The target is the loader and inhibitor of G40P protein.

Target sequence: MDSTEIISQLIQRRKDLHPDDPAIQEIWNEMVEVLKDNEEKTISLFNSSSKEELYWLSEIFEDLSFEFQSKKLIDCLLELQEKSPDIDMEDDILYAKESMNNDQ

Starting nanobody, numbered sequentially along the chain: EVQLVESGGGLVQPGRSLTLSCAASGFTGIPKVMGWYRQAPGKQRELVALIDADKPYYADSVKGRFTISRDNAKNSIYLQMNSLRPEDTALYYCAKIIIRGSYYGNDEYNYWGQGTQVTVSS

A model of the two together, with the target as the first chain:
Amino acid sequence: MDSTEIISQLIQRRKDLHPDDPAIQEIWNEMVEVLKDNEEKTISLFNSSSKEELYWLSEIFEDLSFEFQSKKLIDCLLELQEKSPDIDMEDDILYAKESMNNDQ
Amino acid sequence: EVQLVESGGGLVQPGRSLTLSCAASGFTGIPKVMGWYRQAPGKQRELVALIDADKPYYADSVKGRFTISRDNAKNSIYLQMNSLRPEDTALYYCAKIIIRGSYYGNDEYNYWGQGTQVTVSS
Repeated sequence: MDSTEIISQLIQRRKDLHPDDPAIQEIWNEMVEVLKDNEEKTISLFNSSSKEELYWLSEIFEDLSFEFQSKKLIDCLLELQEKSPDIDMEDDILYAKESMNNDQ
Repeated sequence: EVQLVESGGGLVQPGRSLTLSCAASGFTGIPKVMGWYRQAPGKQRELVALIDADKPYYADSVKGRFTISRDNAKNSIYLQMNSLRPEDTALYYCAKIIIRGSYYGNDEYNYWGQGTQVTVSS
């Protein structure tokens, strides 16, 4: 099962949970584990994601930014917001920017 | 600037109905998770209802009596409150919930309205 299919299944599991459900953190951790080793693949997945998929994926933008420490990822996220201004991910992108270490 | 403005509170008799409204402005997109909380004097603020991607969730104490809904065209959520009881008396707050790590359950990171008073009394 490729990473796109794995991520799609994790999104379906996330959608079914109460926003307060502690199991959400486990789903986020699984998503990050799938994506964190390949930035180029992660960016490609985000650029091909639907608005519905981005709605859910935005919840891990901060975690992925922490893992990658990459301005390239931030630029990708800003372009996604510009293309889809109706998706509520402005705070998630801000948090992703804040998770980058300026001194590393 | 982000604003949440509640309306529709009032004094009603037990068994009657009210509809609360919350208008959201200043958000970039359609807010993800919005909801209603309430606080009676001397008590902690408690969840009443949430709506996440059009899926509603309710506290046990209001399930079957209250209905949350949203109108994305008006960037608004509503709380239909039926069969009101004296214990529903509280200041009702509209909220936008920030989905972020461990702070998700922390009020300090959510956006809150000023509140609208609901009083259920004979």

All structures and binding effects described here, however plausible, are computed predictions rather than measurements.

The first variant combines the binder replacements A53Q and Y111Q and is predicted to diminish binding. Q53 rests against target Y55 but lacks the backbone hydrogen bond that alanine makes to it, and Q111 gives up the tyrosine's hydrogen bond to target D91. Either loss could be responsible, and the starting design is retained.

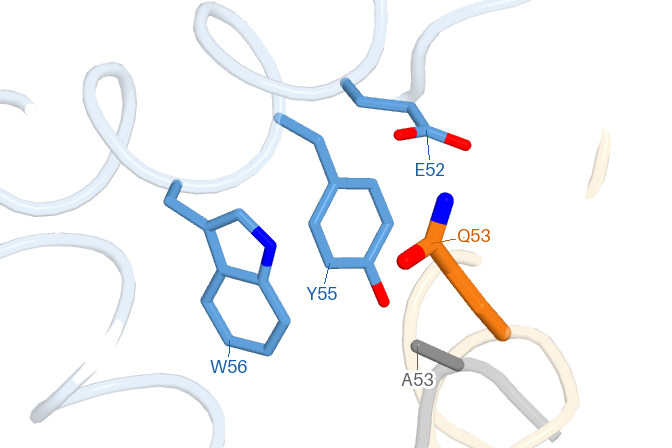
A53Q near target E52, Y55 and W56, with the old side chain in gray, the new one in orange and target residues in blue. In every panel, a dashed line is a polar contact in that particular model; the text goes by what most predictions agree on, which may be fewer bonds.

P31L, also made in the starting design, diminishes predicted binding. The proline only grazes target D88, and the leucine variant cannot be placed reliably, so the contacts offer no explanation.

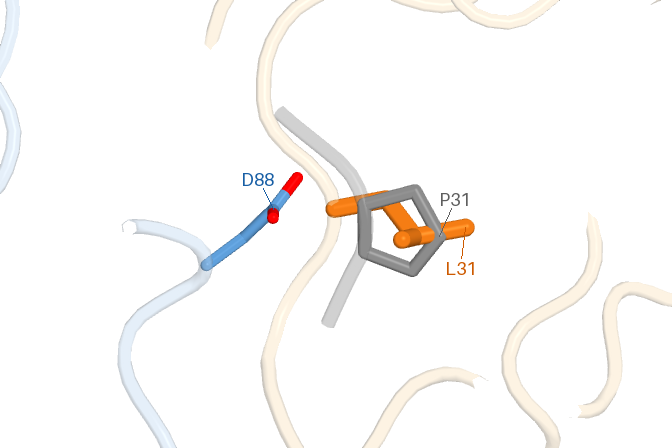
P31L beside target D88.

The replacement I98H in CDR3 is predicted to boost binding. Histidine preserves the isoleucine's packing against target Y95 and adds a hydrogen bond to target D92, suggesting that a polar ring suits this aromatic and acidic patch. Binder R100 also gains a salt bridge to target D63, and binder Y103 gains hydrogen bonds to the target backbone. I98H is carried forward.

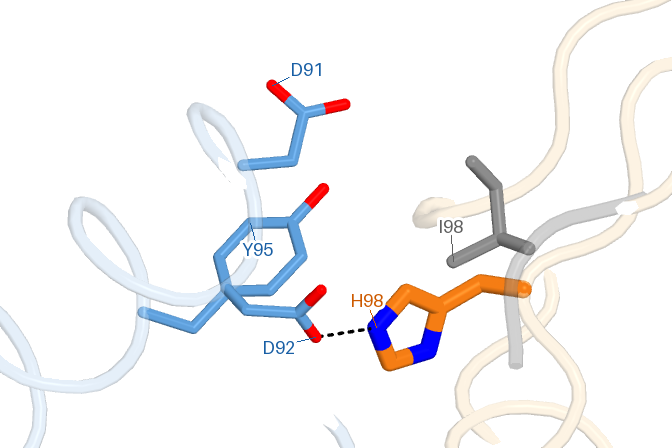
I98H with target D91, D92 and Y95.

Together, K55E and I99Q are expected to diminish binding relative to the best design so far. Binder K55 forms a salt bridge with target D16 and a hydrogen bond to the backbone of target K15; glutamate, which shares the aspartate's charge, keeps neither. Q99 still lies against target W28 and also reaches E59. The charge reversal is a plausible cause, but it is not tested alone.

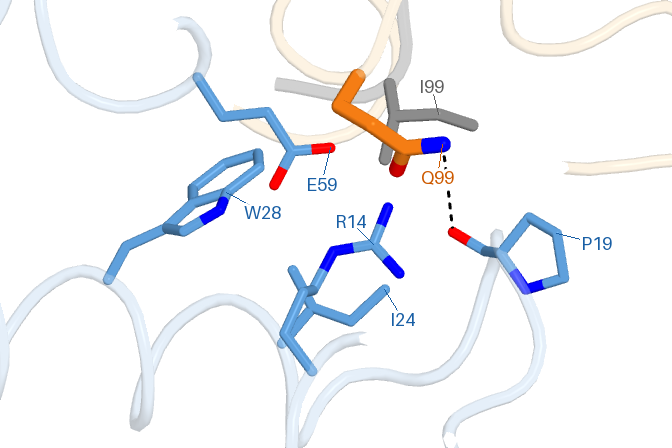
I99Q among target R14, P19, I24, W28 and E59.

With S102Y, the prediction is a boost in binding. Serine has no lasting contact with the target, whereas the larger tyrosine reaches D20 in a target loop. This added packing may outweigh the hydrogen bonds that binder D52 and A53 lose to target Y55. S102Y is kept alongside I98H.

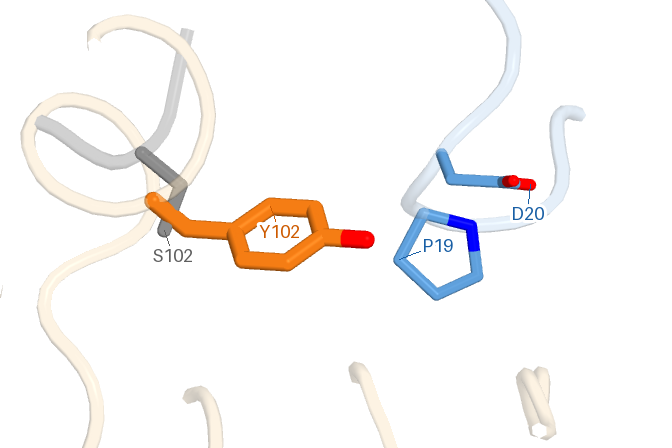
S102Y next to target P19 and D20.

H98G is predicted to diminish binding. Removing the side chain eliminates both the hydrogen bond to target D92 and the packing against target Y95, and glycine may also loosen CDR3.

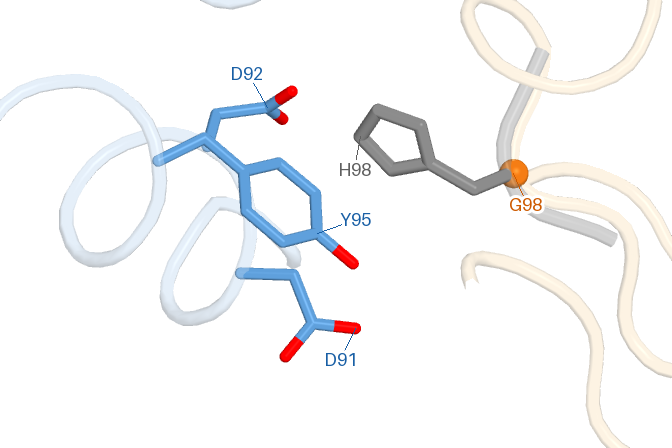
H98G with target D91, D92 and Y95.

The R100T variant sharply diminishes predicted binding. Arginine lies against target W28 and E62, forms salt bridges with E62 and D63, and donates a hydrogen bond to the E59 backbone. Threonine retains only that hydrogen bond, and the binder shifts on the target. This acidic stretch of helix appears to need a long, positively charged partner.

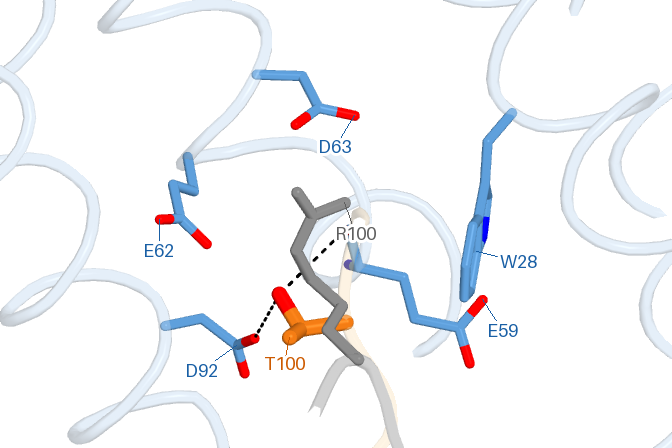
R100T among target W28, E59, E62, D63 and D92.

At the same position, R100A is predicted to diminish binding, though less severely. Alanine merely brushes target W28, E59 and D92, and the salt bridges are again absent, supporting a role for arginine's charge and reach. The contacts do not establish why threonine fares worse, although its shifted pose may contribute.

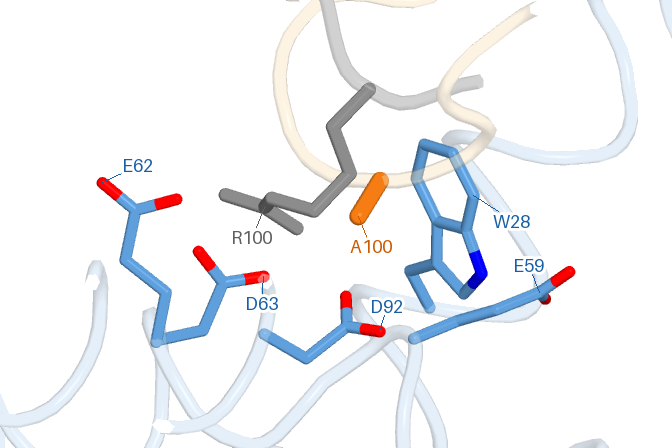
R100A among target W28, E59, E62, D63 and D92.

H98T is expected to diminish binding. Threonine settles against target D91 in place of histidine's contacts with D92 and Y95, and binder K32 loses its salt bridge to target D92. Of the residues tried at binder position 98, only histidine engages both the acid and the aromatic ring, which probably explains its advantage.

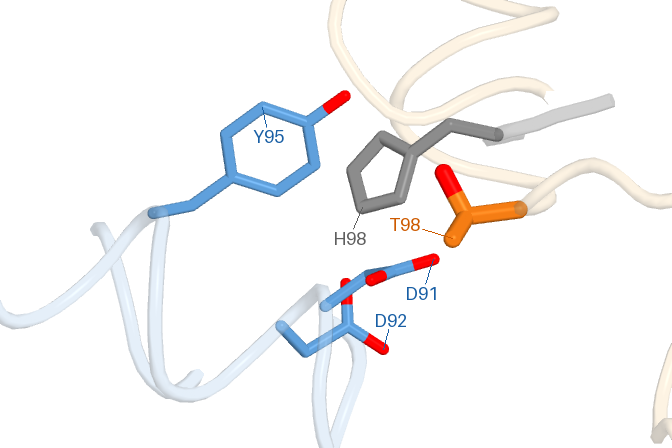
H98T with target D91, D92 and Y95.

For I99K, the prediction is greatly diminished binding. Isoleucine sits against target W28 and E59. Lysine keeps the E59 contact and adds a hydrogen bond to target S58 and a salt bridge to D92, but it leaves W28, while binder K32 loses hydrogen bonds, including its own to S58. The new polar contacts may not repay the cost of burying a charge where a hydrophobic side chain fits.

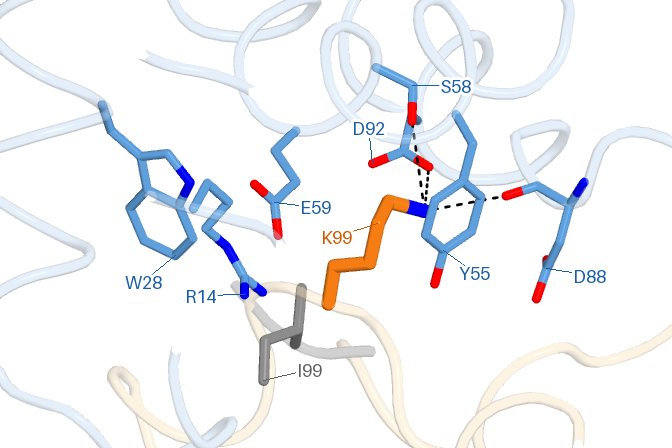
I99K surrounded by target R14, W28, Y55, S58, E59, D88 and D92.

In CDR2, D52F is predicted to boost binding. Aspartate forms a salt bridge with target R14 but also lies close to the negative charge of target E59. Phenylalanine instead nestles against target R14, Y55 and W56. Relief of repulsion and new aromatic packing seem to be worth more than the salt bridge, and D52F joins the best design so far.

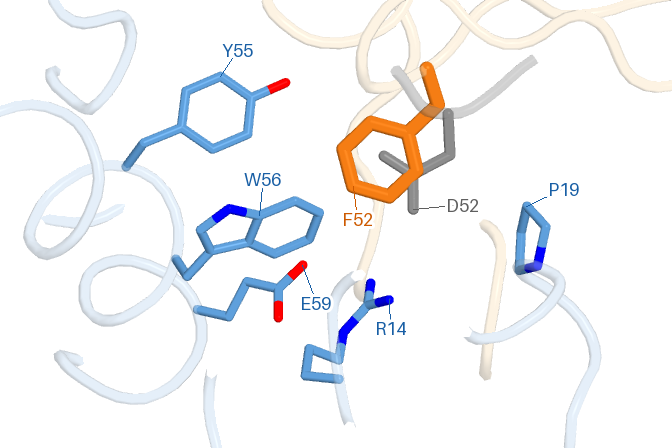
D52F among target R14, P19, Y55, W56 and E59.

Pairing T28N with Y57M strongly diminishes predicted binding. N28 maintains the hydrogen bond to target E90 and adds one between its backbone and that of target D88. M57 contacts target D20, abandoning the tyrosine's packing against H18 and P19, and binder F52 loses contact with target Y55. Lost aromatic packing may be the cause, but the two replacements cannot be judged separately, and neither is kept.

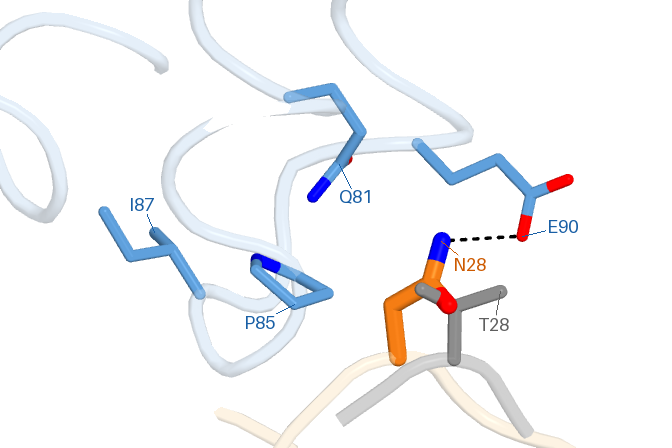
T28N near target Q81, P85, I87 and E90.

I30V is predicted to leave binding essentially unchanged. Both isoleucine and valine only skim target D86 and D88, so shortening the side chain removes little. The best design so far keeps I30.

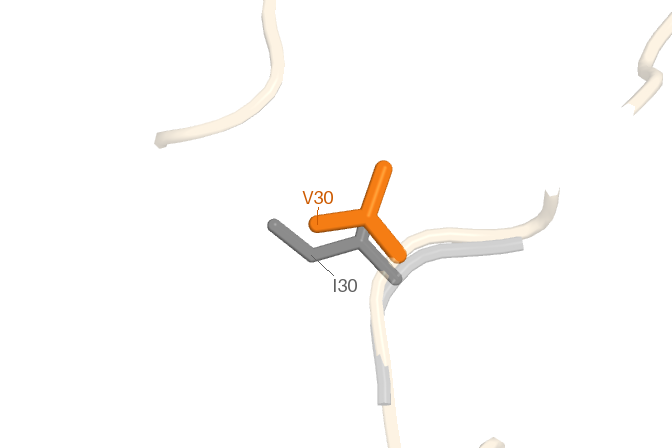
I30V, with no target residue close enough to be drawn.

I30K likewise has no appreciable effect on predicted binding and is not adopted. Despite its positive charge, lysine makes only marginal contact with target D86 and D88, suggesting that this side chain lies outside the working interface.

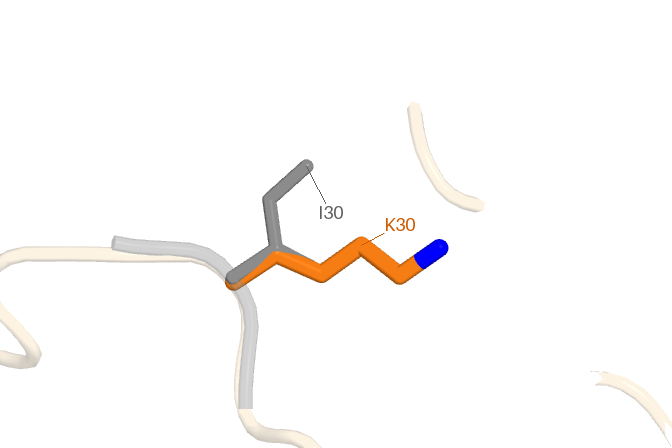
I30K, with no target residue near enough to appear.

A variant carrying G29S and Y109R is predicted to boost binding. Serine fits against target D86 and D88, on a loop that glycine scarcely reaches. Arginine preserves the tyrosine's packing against target Y95 and adds a salt bridge to target E62, against which binder R100 also gains packing. Either replacement or both may supply the benefit, and both are carried forward.

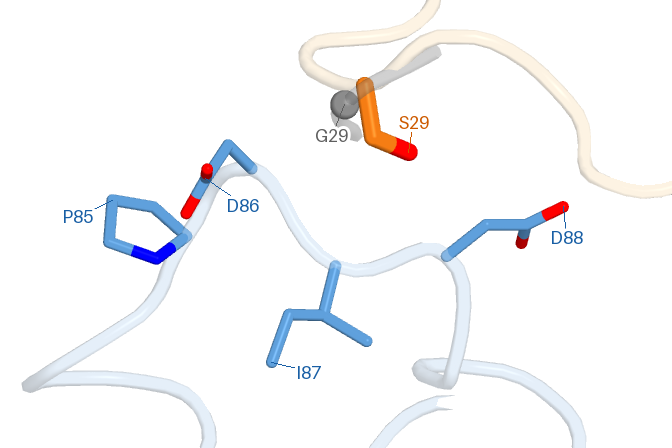
G29S beside target P85, D86, I87 and D88.

K32Q leaves predicted binding about the same. Glutamine retains the packing against target Y55 and D88 and the hydrogen bond from its own backbone to D88. It loses lysine's hydrogen bonds to target S58 and to the Y55 and D88 backbones, while binder I30 gains a backbone hydrogen bond with target D86. The lysine's bonds thus appear replaceable, so their loss alone is unlikely to explain the I99K result. K32 is retained.

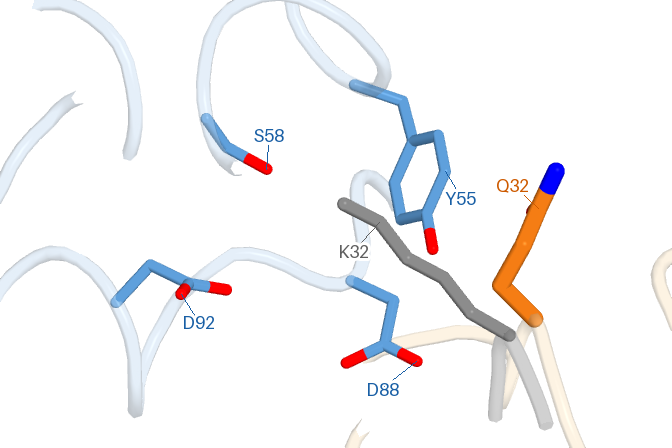
K32Q with target Y55, S58, D88 and D92.

The best design overall carries G29S, D52F, I98H, S102Y and Y109R. Its interface is modelled with confidence, and the replacements together are predicted to boost binding greatly over the starting design.

Final sequence: EVQLVESGGGLVQPGRSLTLSCAASGFTSIPKVMGWYRQAPGKQRELVALIFADKPYYADSVKGRFTISRDNAKNSIYLQMNSLRPEDTALYYCAKIHIRGYYYGNDERNYWGQGTQVTVSS

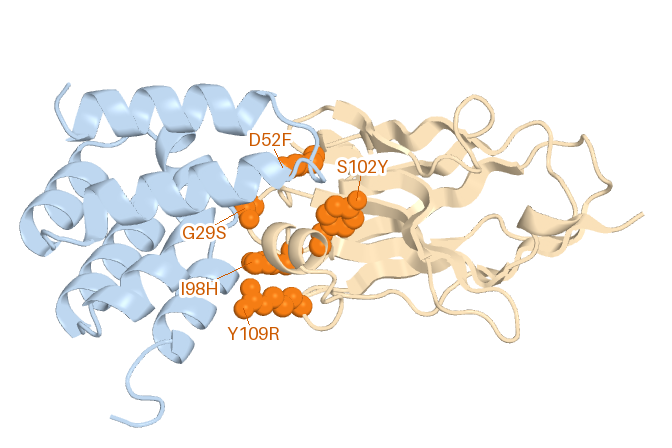
The final complex, with the target in pale blue, the binder in pale orange and the side chains that differ from the start as orange spheres.

The predictions favor a binder that meets this target's acidic residues with well-placed positive charges and hydrogen bonds while covering its exposed rings. CDR3 carries much of the interface. Position 100 favors arginine, which reaches target E62 and D63; position 98 favors histidine, which spans target D92 and Y95; and position 99 does best with the hydrophobic isoleucine. Tyrosine at 102 extends the interface to target P19 and D20, and arginine at 109 is favored together with serine at 29. In CDR2, position 52 prefers a neutral aromatic ring against target R14, Y55 and W56. Binder Y57, K96, Y103, Y104 and Y111 supply further contacts, although none is tested on its own.

The predictions argue against small side chains at binder positions 98 and 100, lysine at 99, leucine in place of P31, and an acid at 52 near target E59. Less certainly, because the evidence comes from paired replacements, they also disfavor an acid at 55 and removal of the tyrosines at 57 and 111. Positions 30 and 32 tolerate the replacements tried but gain nothing from them. Positive charge alone is therefore not enough: it appears useful where it reaches a target acid without sacrificing existing packing.